Biochemist: The target is an Lrp/AsnC ligand binding domain-containing protein from Hoeflea: MTCVFVQLQCQPGKAYAVADKIYDREIVSELYSTSGEFDLMMKIYVPKDEDIGKYIHDNVLNIPGIARSLTTMTFTAF

The starting nanobody is: QVQLQESGGGLVQAGGSLRLSCAASGSVDSSNPMGWYRQAPGKQREFVAISLLRGSTYAGSVKGRFTISRDNAKNTVYLQMNSLEPEDTAVYYCNVFVRQEDYWGQGTQVTVSA

Backbone model:
Amino acid sequence: MTCVFVQLQCQPGKAYAVADKIYDREIVSELYSTSGEFDLMMKIYVPKDEDIGKYIHDNVLNIPGIARSLTTMTFTAF
Amino acid sequence: QVQLQESGGGLVQAGGSLRLSCAASGSVDSSNPMGWYRQAPGKQREFVAISLLRGSTYAGSVKGRFTISRDNAKNTVYLQMNSLEPEDTAVYYCNVFVRQEDYWGQGTQVTVSA
Repeated sequence: MTCVFVQLQCQPGKAYAVADKIYDREIVSELYSTSGEFDLMMKIYVPKDEDIGKYIHDNVLNIPGIARSLTTMTFTAF
Repeated sequence: QVQLQESGGGLVQAGGSLRLSCAASGSVDSSNPMGWYRQAPGKQREFVAISLLRGSTYAGSVKGRFTISRDNAKNTVYLQMNSLEPEDTAVYYCNVFVRQEDYWGQGTQVTVSA
């Protein structure tokens, strides 16, 4: 598996609706509202040998109300 | 160290059902994803299902037919396989992801006859 963090900037007033849709998809390990440029921070696990970009697009980025996203991949655990 | 023990594989006719189990020992808790992959002869290993802290994800080919569940007190994951098809014939491997490393069981054979 691959551990990935995705930050989402939502359209005005849409953060809770987007969060509800993410929960409905049952793909998130952790989901937080955040301050700053982004409205949501999520931790997901992508199945081994999956295309990470396609996985995130198909399971997250197609939710209405997302303005932009930032994906951060992880490597070594300390 | 993490060790995984699968059980529940076997021979079943098409349309039948099987339930796989996988018990994890070692440093595993509910926050560590556990799941199932499968490998048919001559094919690459493919994802089947994964149990997450708050939900479950399935490969498209098994969605609606397979259900993953987890008993966190026993660190055991289950795969209920219904409406089995010959295409589901494979060795099924249990997987857990701990501290950025994948751990694998030895596999259990599932054979679905026409």

Structural biologist: Every structure and binding outcome here is computed, not measured.

Biochemist: Numbering sequentially along each chain, the first design combines G55H in the nanobody's CDR2 with Q100F in CDR3. What do the original residues touch?

Structural biologist: Gly55 grazes the target's Glu26, while Gln100 hydrogen-bonds to its Thr74 and Phe75 backbone and rests against Ala77. The pair is predicted to impair binding, so the start remains our reference. No reliable pose emerges. Phenylalanine cannot make those side-chain hydrogen bonds, though either mutation could be responsible.

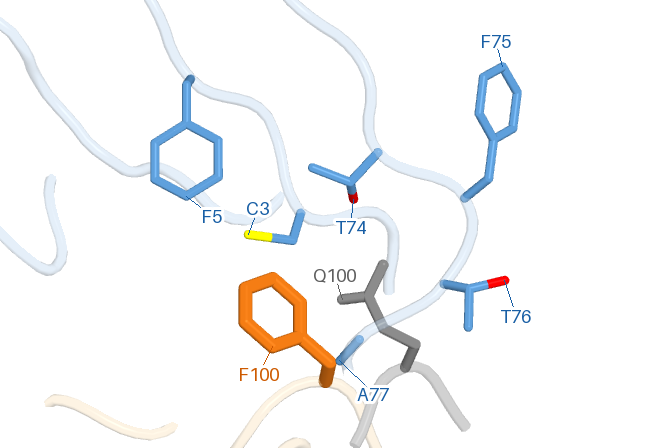
Q100F near target Thr74, Phe75 and Ala77, with the old side chain gray, the new one orange and target residues blue. These views use one predicted model apiece and draw its polar contacts as dashes; the discussion ignores those that don't recur across predictions.

Biochemist: What about Q100M alone, at that same contact?

Structural biologist: The calculation disfavors it and leaves the pose uncertain. Methionine is similar in size to glutamine, so the missing amide is the likely problem.

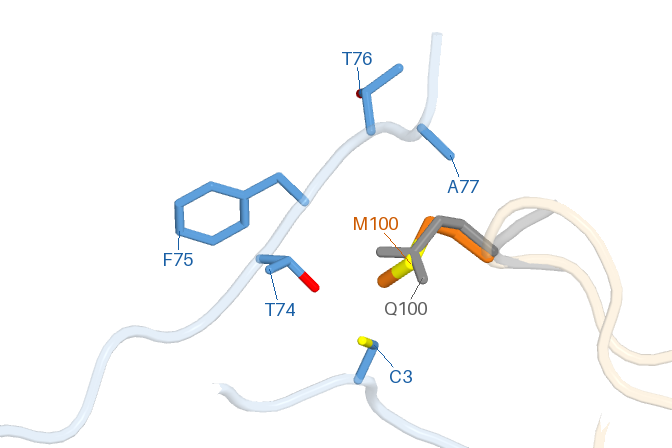
Q100M beside target Thr74, Phe75 and Ala77.

Biochemist: And F97L, in CDR3?

Structural biologist: Phe97 lies against the target's Met1 and Tyr45. Leucine is predicted to destabilize the complex in this background. There is no dependable pose to show why.

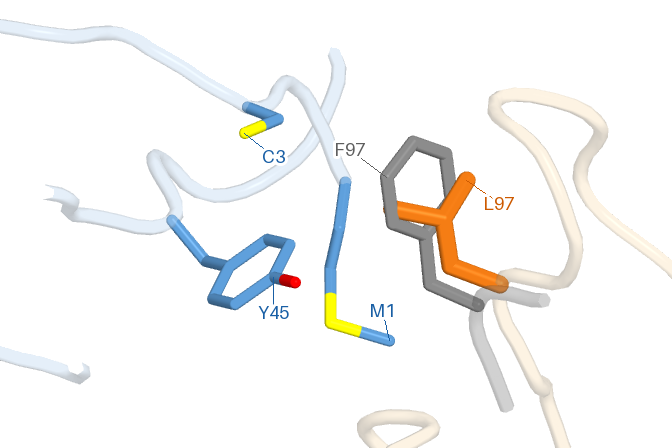
F97L with target Met1, Cys3 and Tyr45.

Biochemist: How does D102V fare, further along CDR3?

Structural biologist: Asp102 hydrogen-bonds to the target's Met1 backbone and forms a salt bridge with its Lys48. Valine is disfavored, with no convincing placement. Its hydrocarbon side chain can replace neither interaction, which probably matters.

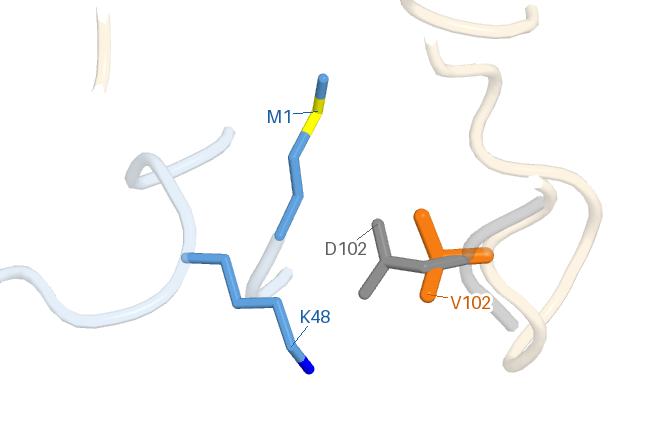
D102V laid onto the earlier pose, near target Met1 and Lys48.

Biochemist: Suppose we pair P33W in CDR1 with L52H in CDR2.

Structural biologist: Pro33 sits against the target's Met1 and Tyr45, and Leu52 against its Ile27 and Tyr45. Together the mutations are predicted to impair binding, and the pose is unresolved. Tryptophan may crowd this patch, or histidine may be too polar.

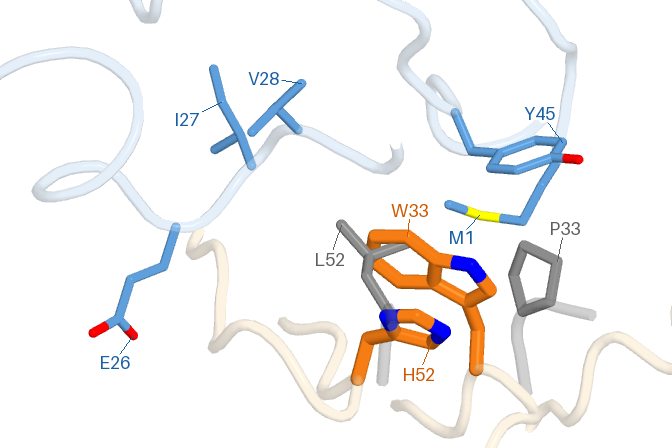
P33W and L52H around target Met1, Ile27 and Tyr45.

Biochemist: What happens with I50H and L53G, both in CDR2?

Structural biologist: Ile50 contacts the target's Met1, and Leu53 just brushes its Ser29. This design is predicted to stabilize the complex and becomes the reference. His50 reaches both Met1 and Pro47, while Gly53 makes no lasting contact. The flat ring may cover more surface, though the two mutations arrive together.

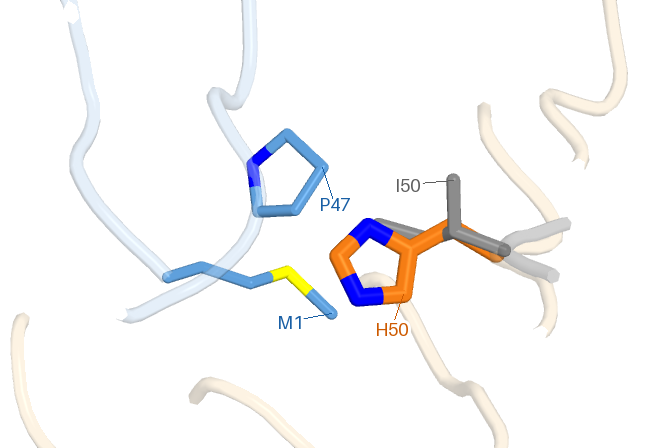
I50H against target Met1 and Pro47.

Biochemist: From there, what if G53L restores the leucine, alongside Q100N?

Structural biologist: Gly53 has no regular partner, and Gln100 holds the target's Thr74, Phe75 and Ala77. Predicted binding is essentially unchanged, so the reference stays. Leu53 skims Ser29 again, and Asn100 keeps both hydrogen bonds and the Ala77 contact. Unless the effects cancel, a shorter amide suffices and position 53 matters little.

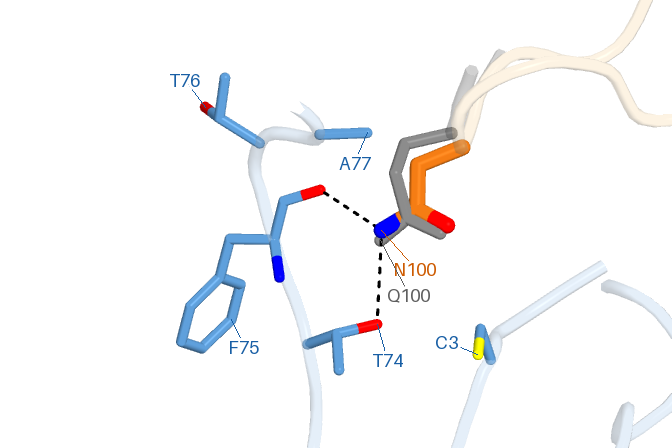
Q100N beside target Thr74, Phe75 and Ala77.

Biochemist: How about G55D together with F97L?

Structural biologist: Gly55 has only its glancing contact with the target's Glu26, and Phe97 covers its Met1 and Tyr45. The calculation strongly favors this combination, making it the new reference. Asp55 nestles against Ile27 and Val28, and Leu97 keeps phenylalanine's partners. The nanobody's His50 also gains Tyr45, and its Leu52 gains Ser29, suggesting that CDR2 seats more closely. Since F97L alone is disfavored in the starting design, its effect may depend on its neighbors, or Asp55 may outweigh its cost.

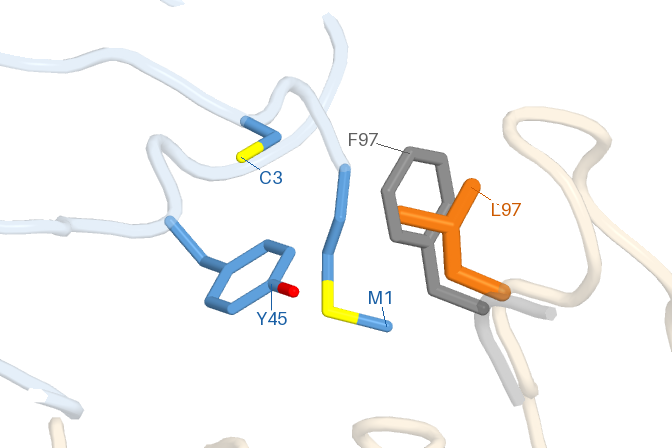
F97L next to target Met1, Cys3 and Tyr45.

Biochemist: What does D102W do to that design?

Structural biologist: It replaces the aspartate linking the target's Met1 backbone and Lys48, and is predicted to destabilize the complex severely. No credible pose results. As with valine, the charge is gone, and the bulk may add to the trouble.

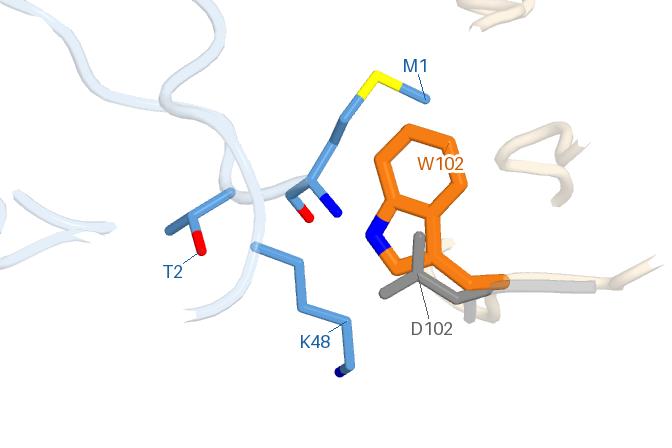
D102W overlaid on the earlier pose, with target Met1, Thr2 and Lys48.

Biochemist: And D102E, which keeps the charge, combined with D55S?

Structural biologist: Asp102 has those same two partners, and Asp55 leans on the target's Ile27 and Val28. Predicted binding is greatly impaired, and the nanobody cannot be placed with confidence. Glutamate may be too long, but the serine could equally explain it.

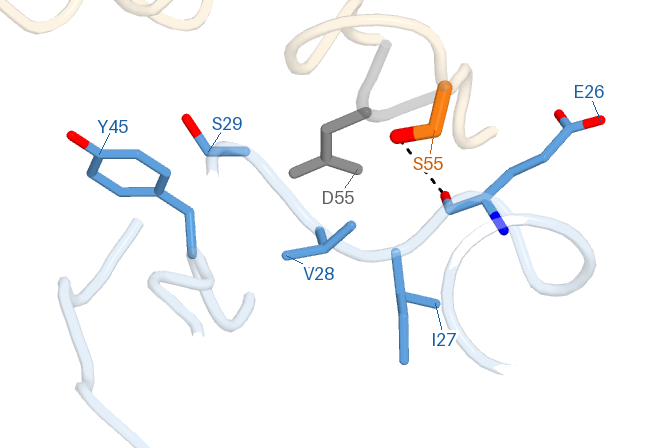
D55S near target Glu26, Ile27 and Val28.

Biochemist: Then take D55S with V96T in CDR3.

Structural biologist: Besides Asp55's contacts with Ile27 and Val28, this alters Val96, which only grazes the target's Met1. The design is strongly disfavored. Ser55 touches Ile27 and hydrogen-bonds to its backbone but loses Val28, while Thr96 still grazes Met1. Elsewhere, the nanobody's His50 gains a hydrogen bond to the Tyr45 backbone, and its Gln100 trades the Phe75 hydrogen bond for packing. These exchanges don't clearly explain so large a drop, although both serine designs point toward keeping aspartate.

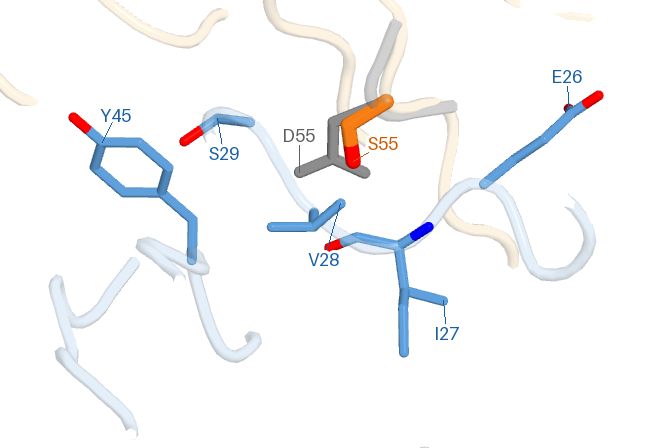
D55S with target Ile27, Val28 and Ser29.

Biochemist: What about S56H, in CDR2?

Structural biologist: Ser56 pairs with the target's Glu26 through a backbone-to-backbone hydrogen bond. Histidine is predicted to improve binding, and we carry it into the reference. The backbone bond persists and a second hydrogen bond to Glu26 appears, probably because the longer side chain can reach the acid.

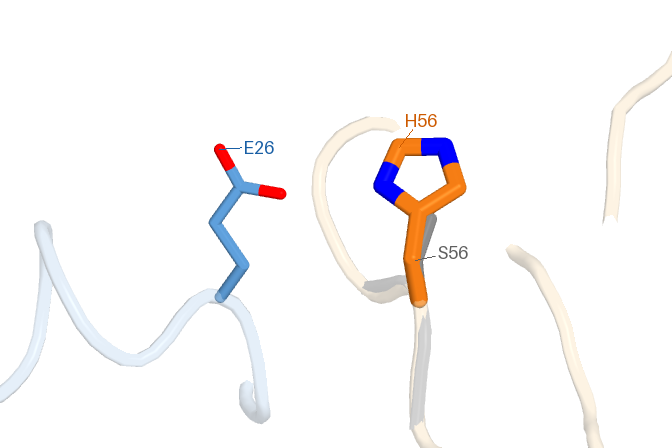
S56H beside target Glu26.

Biochemist: Back in CDR1, how does P33M do?

Structural biologist: Pro33 still rests on the target's Met1 and Tyr45. The calculation heavily disfavors methionine and finds no trustworthy pose. As the tryptophan design also hints, this spot may need proline's compactness or its restraint on the loop.

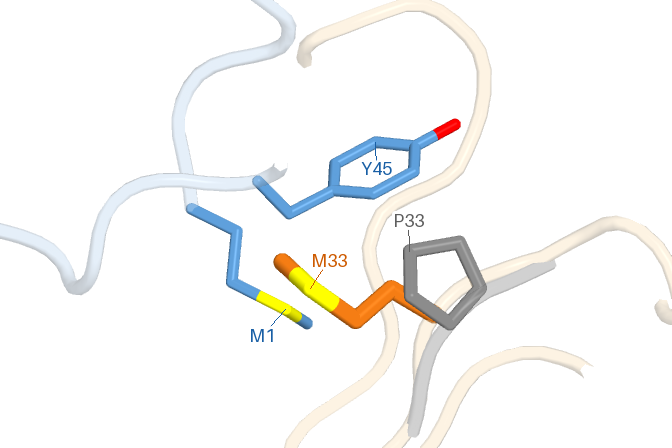
P33M superposed on the earlier pose, by target Met1 and Tyr45.

Biochemist: And H50Q with N95R, at the base of CDR3?

Structural biologist: His50 spans the target's Met1, Tyr45 and Pro47, whereas Asn95 scarcely meets Met1. The pair is predicted to destabilize the complex greatly, leaving the pose in doubt. Losing the ring or accommodating a long, charged arginine could each be costly.

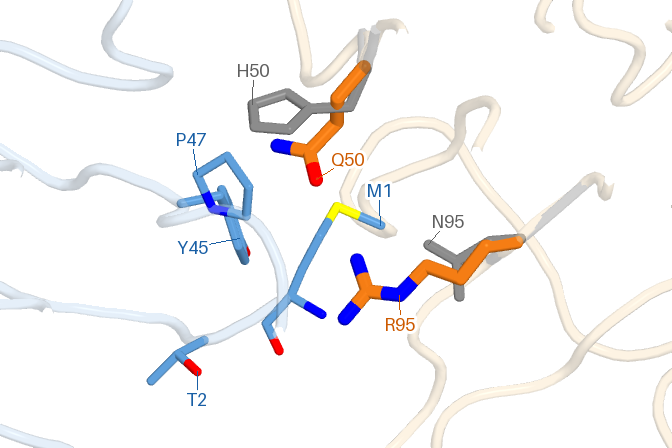
H50Q and N95R laid onto the earlier pose, near target Met1, Tyr45 and Pro47.

Biochemist: What of two conservative mutations in CDR2, R54K and D55N?

Structural biologist: Arg54 now lies against the target's Tyr23, hydrogen-bonds to its side chain and backbone, and forms a salt bridge with Glu26. Asp55 contacts Ile27 and Val28. The design is predicted to impair binding sharply, with no settled pose. Lysine lacks arginine's flat, branched hydrogen-bonding group, and asparagine lacks aspartate's charge; either might matter.

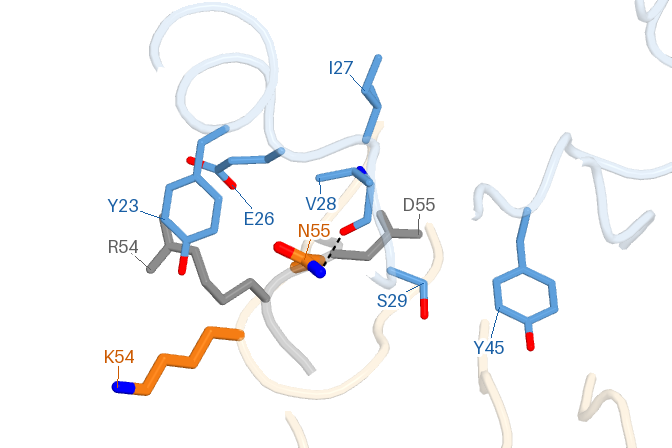
R54K and D55N among target Tyr23, Glu26, Ile27 and Val28.

Biochemist: And R54K with L97A?

Structural biologist: Arg54 engages the target's Tyr23 and Glu26, and Leu97 its Met1 and Tyr45. This pair is strongly disfavored and gives no reliable pose. Lysine is again suspect, but alanine could also leave a gap in the hydrophobic contact.

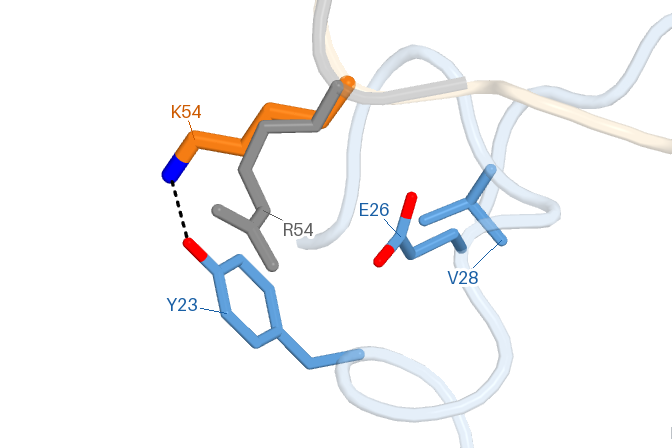
R54K near target Tyr23, Glu26 and Val28.

Biochemist: Which design comes out best overall?

Structural biologist: The one carrying I50H, L53G, G55D, S56H and F97L, which has a confident modelled interface and is predicted to bind far better than the start. Its sequence is: QVQLQESGGGLVQAGGSLRLSCAASGSVDSSNPMGWYRQAPGKQREFVAHSLGRDHTYAGSVKGRFTISRDNAKNTVYLQMNSLEPEDTAVYYCNVLVRQEDYWGQGTQVTVSA

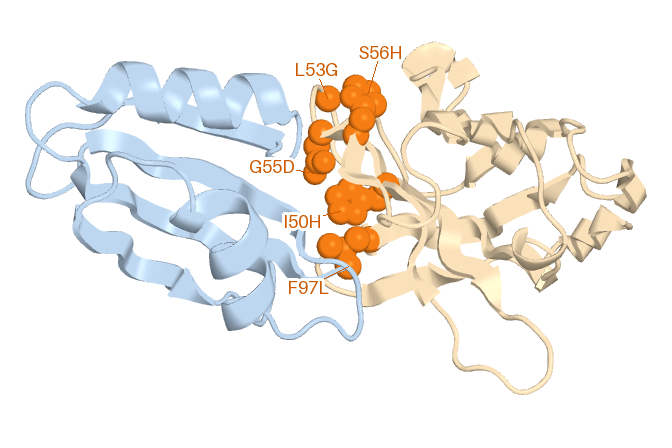
The final complex, with the target pale blue, the nanobody pale orange and the mutated side chains as orange spheres.

Biochemist: So what does this target want from a binder?

Structural biologist: The predictions favor covering its Met1, Tyr45 and Pro47 patch with Pro33, His50, Leu52 and Leu97, the last supported only alongside the CDR2 mutations. Along the target's stretch from Tyr23 to Val28, they favor arginine at 54, aspartate at 55 and histidine at 56. Position 100 appears to need an amide for Thr74 and Phe75, and position 102 an aspartate for Met1 and Lys48. The nanobody's framework residues Tyr37, Arg45, Phe47 and Trp104 contact the target's Pro47 to Asp49, but are untested.

The calculations argue against larger residues at 33 and hydrophobic replacements at 100 or 102. Even conservative swaps at 54, 55 and 102 look risky, though that evidence comes only from paired mutations.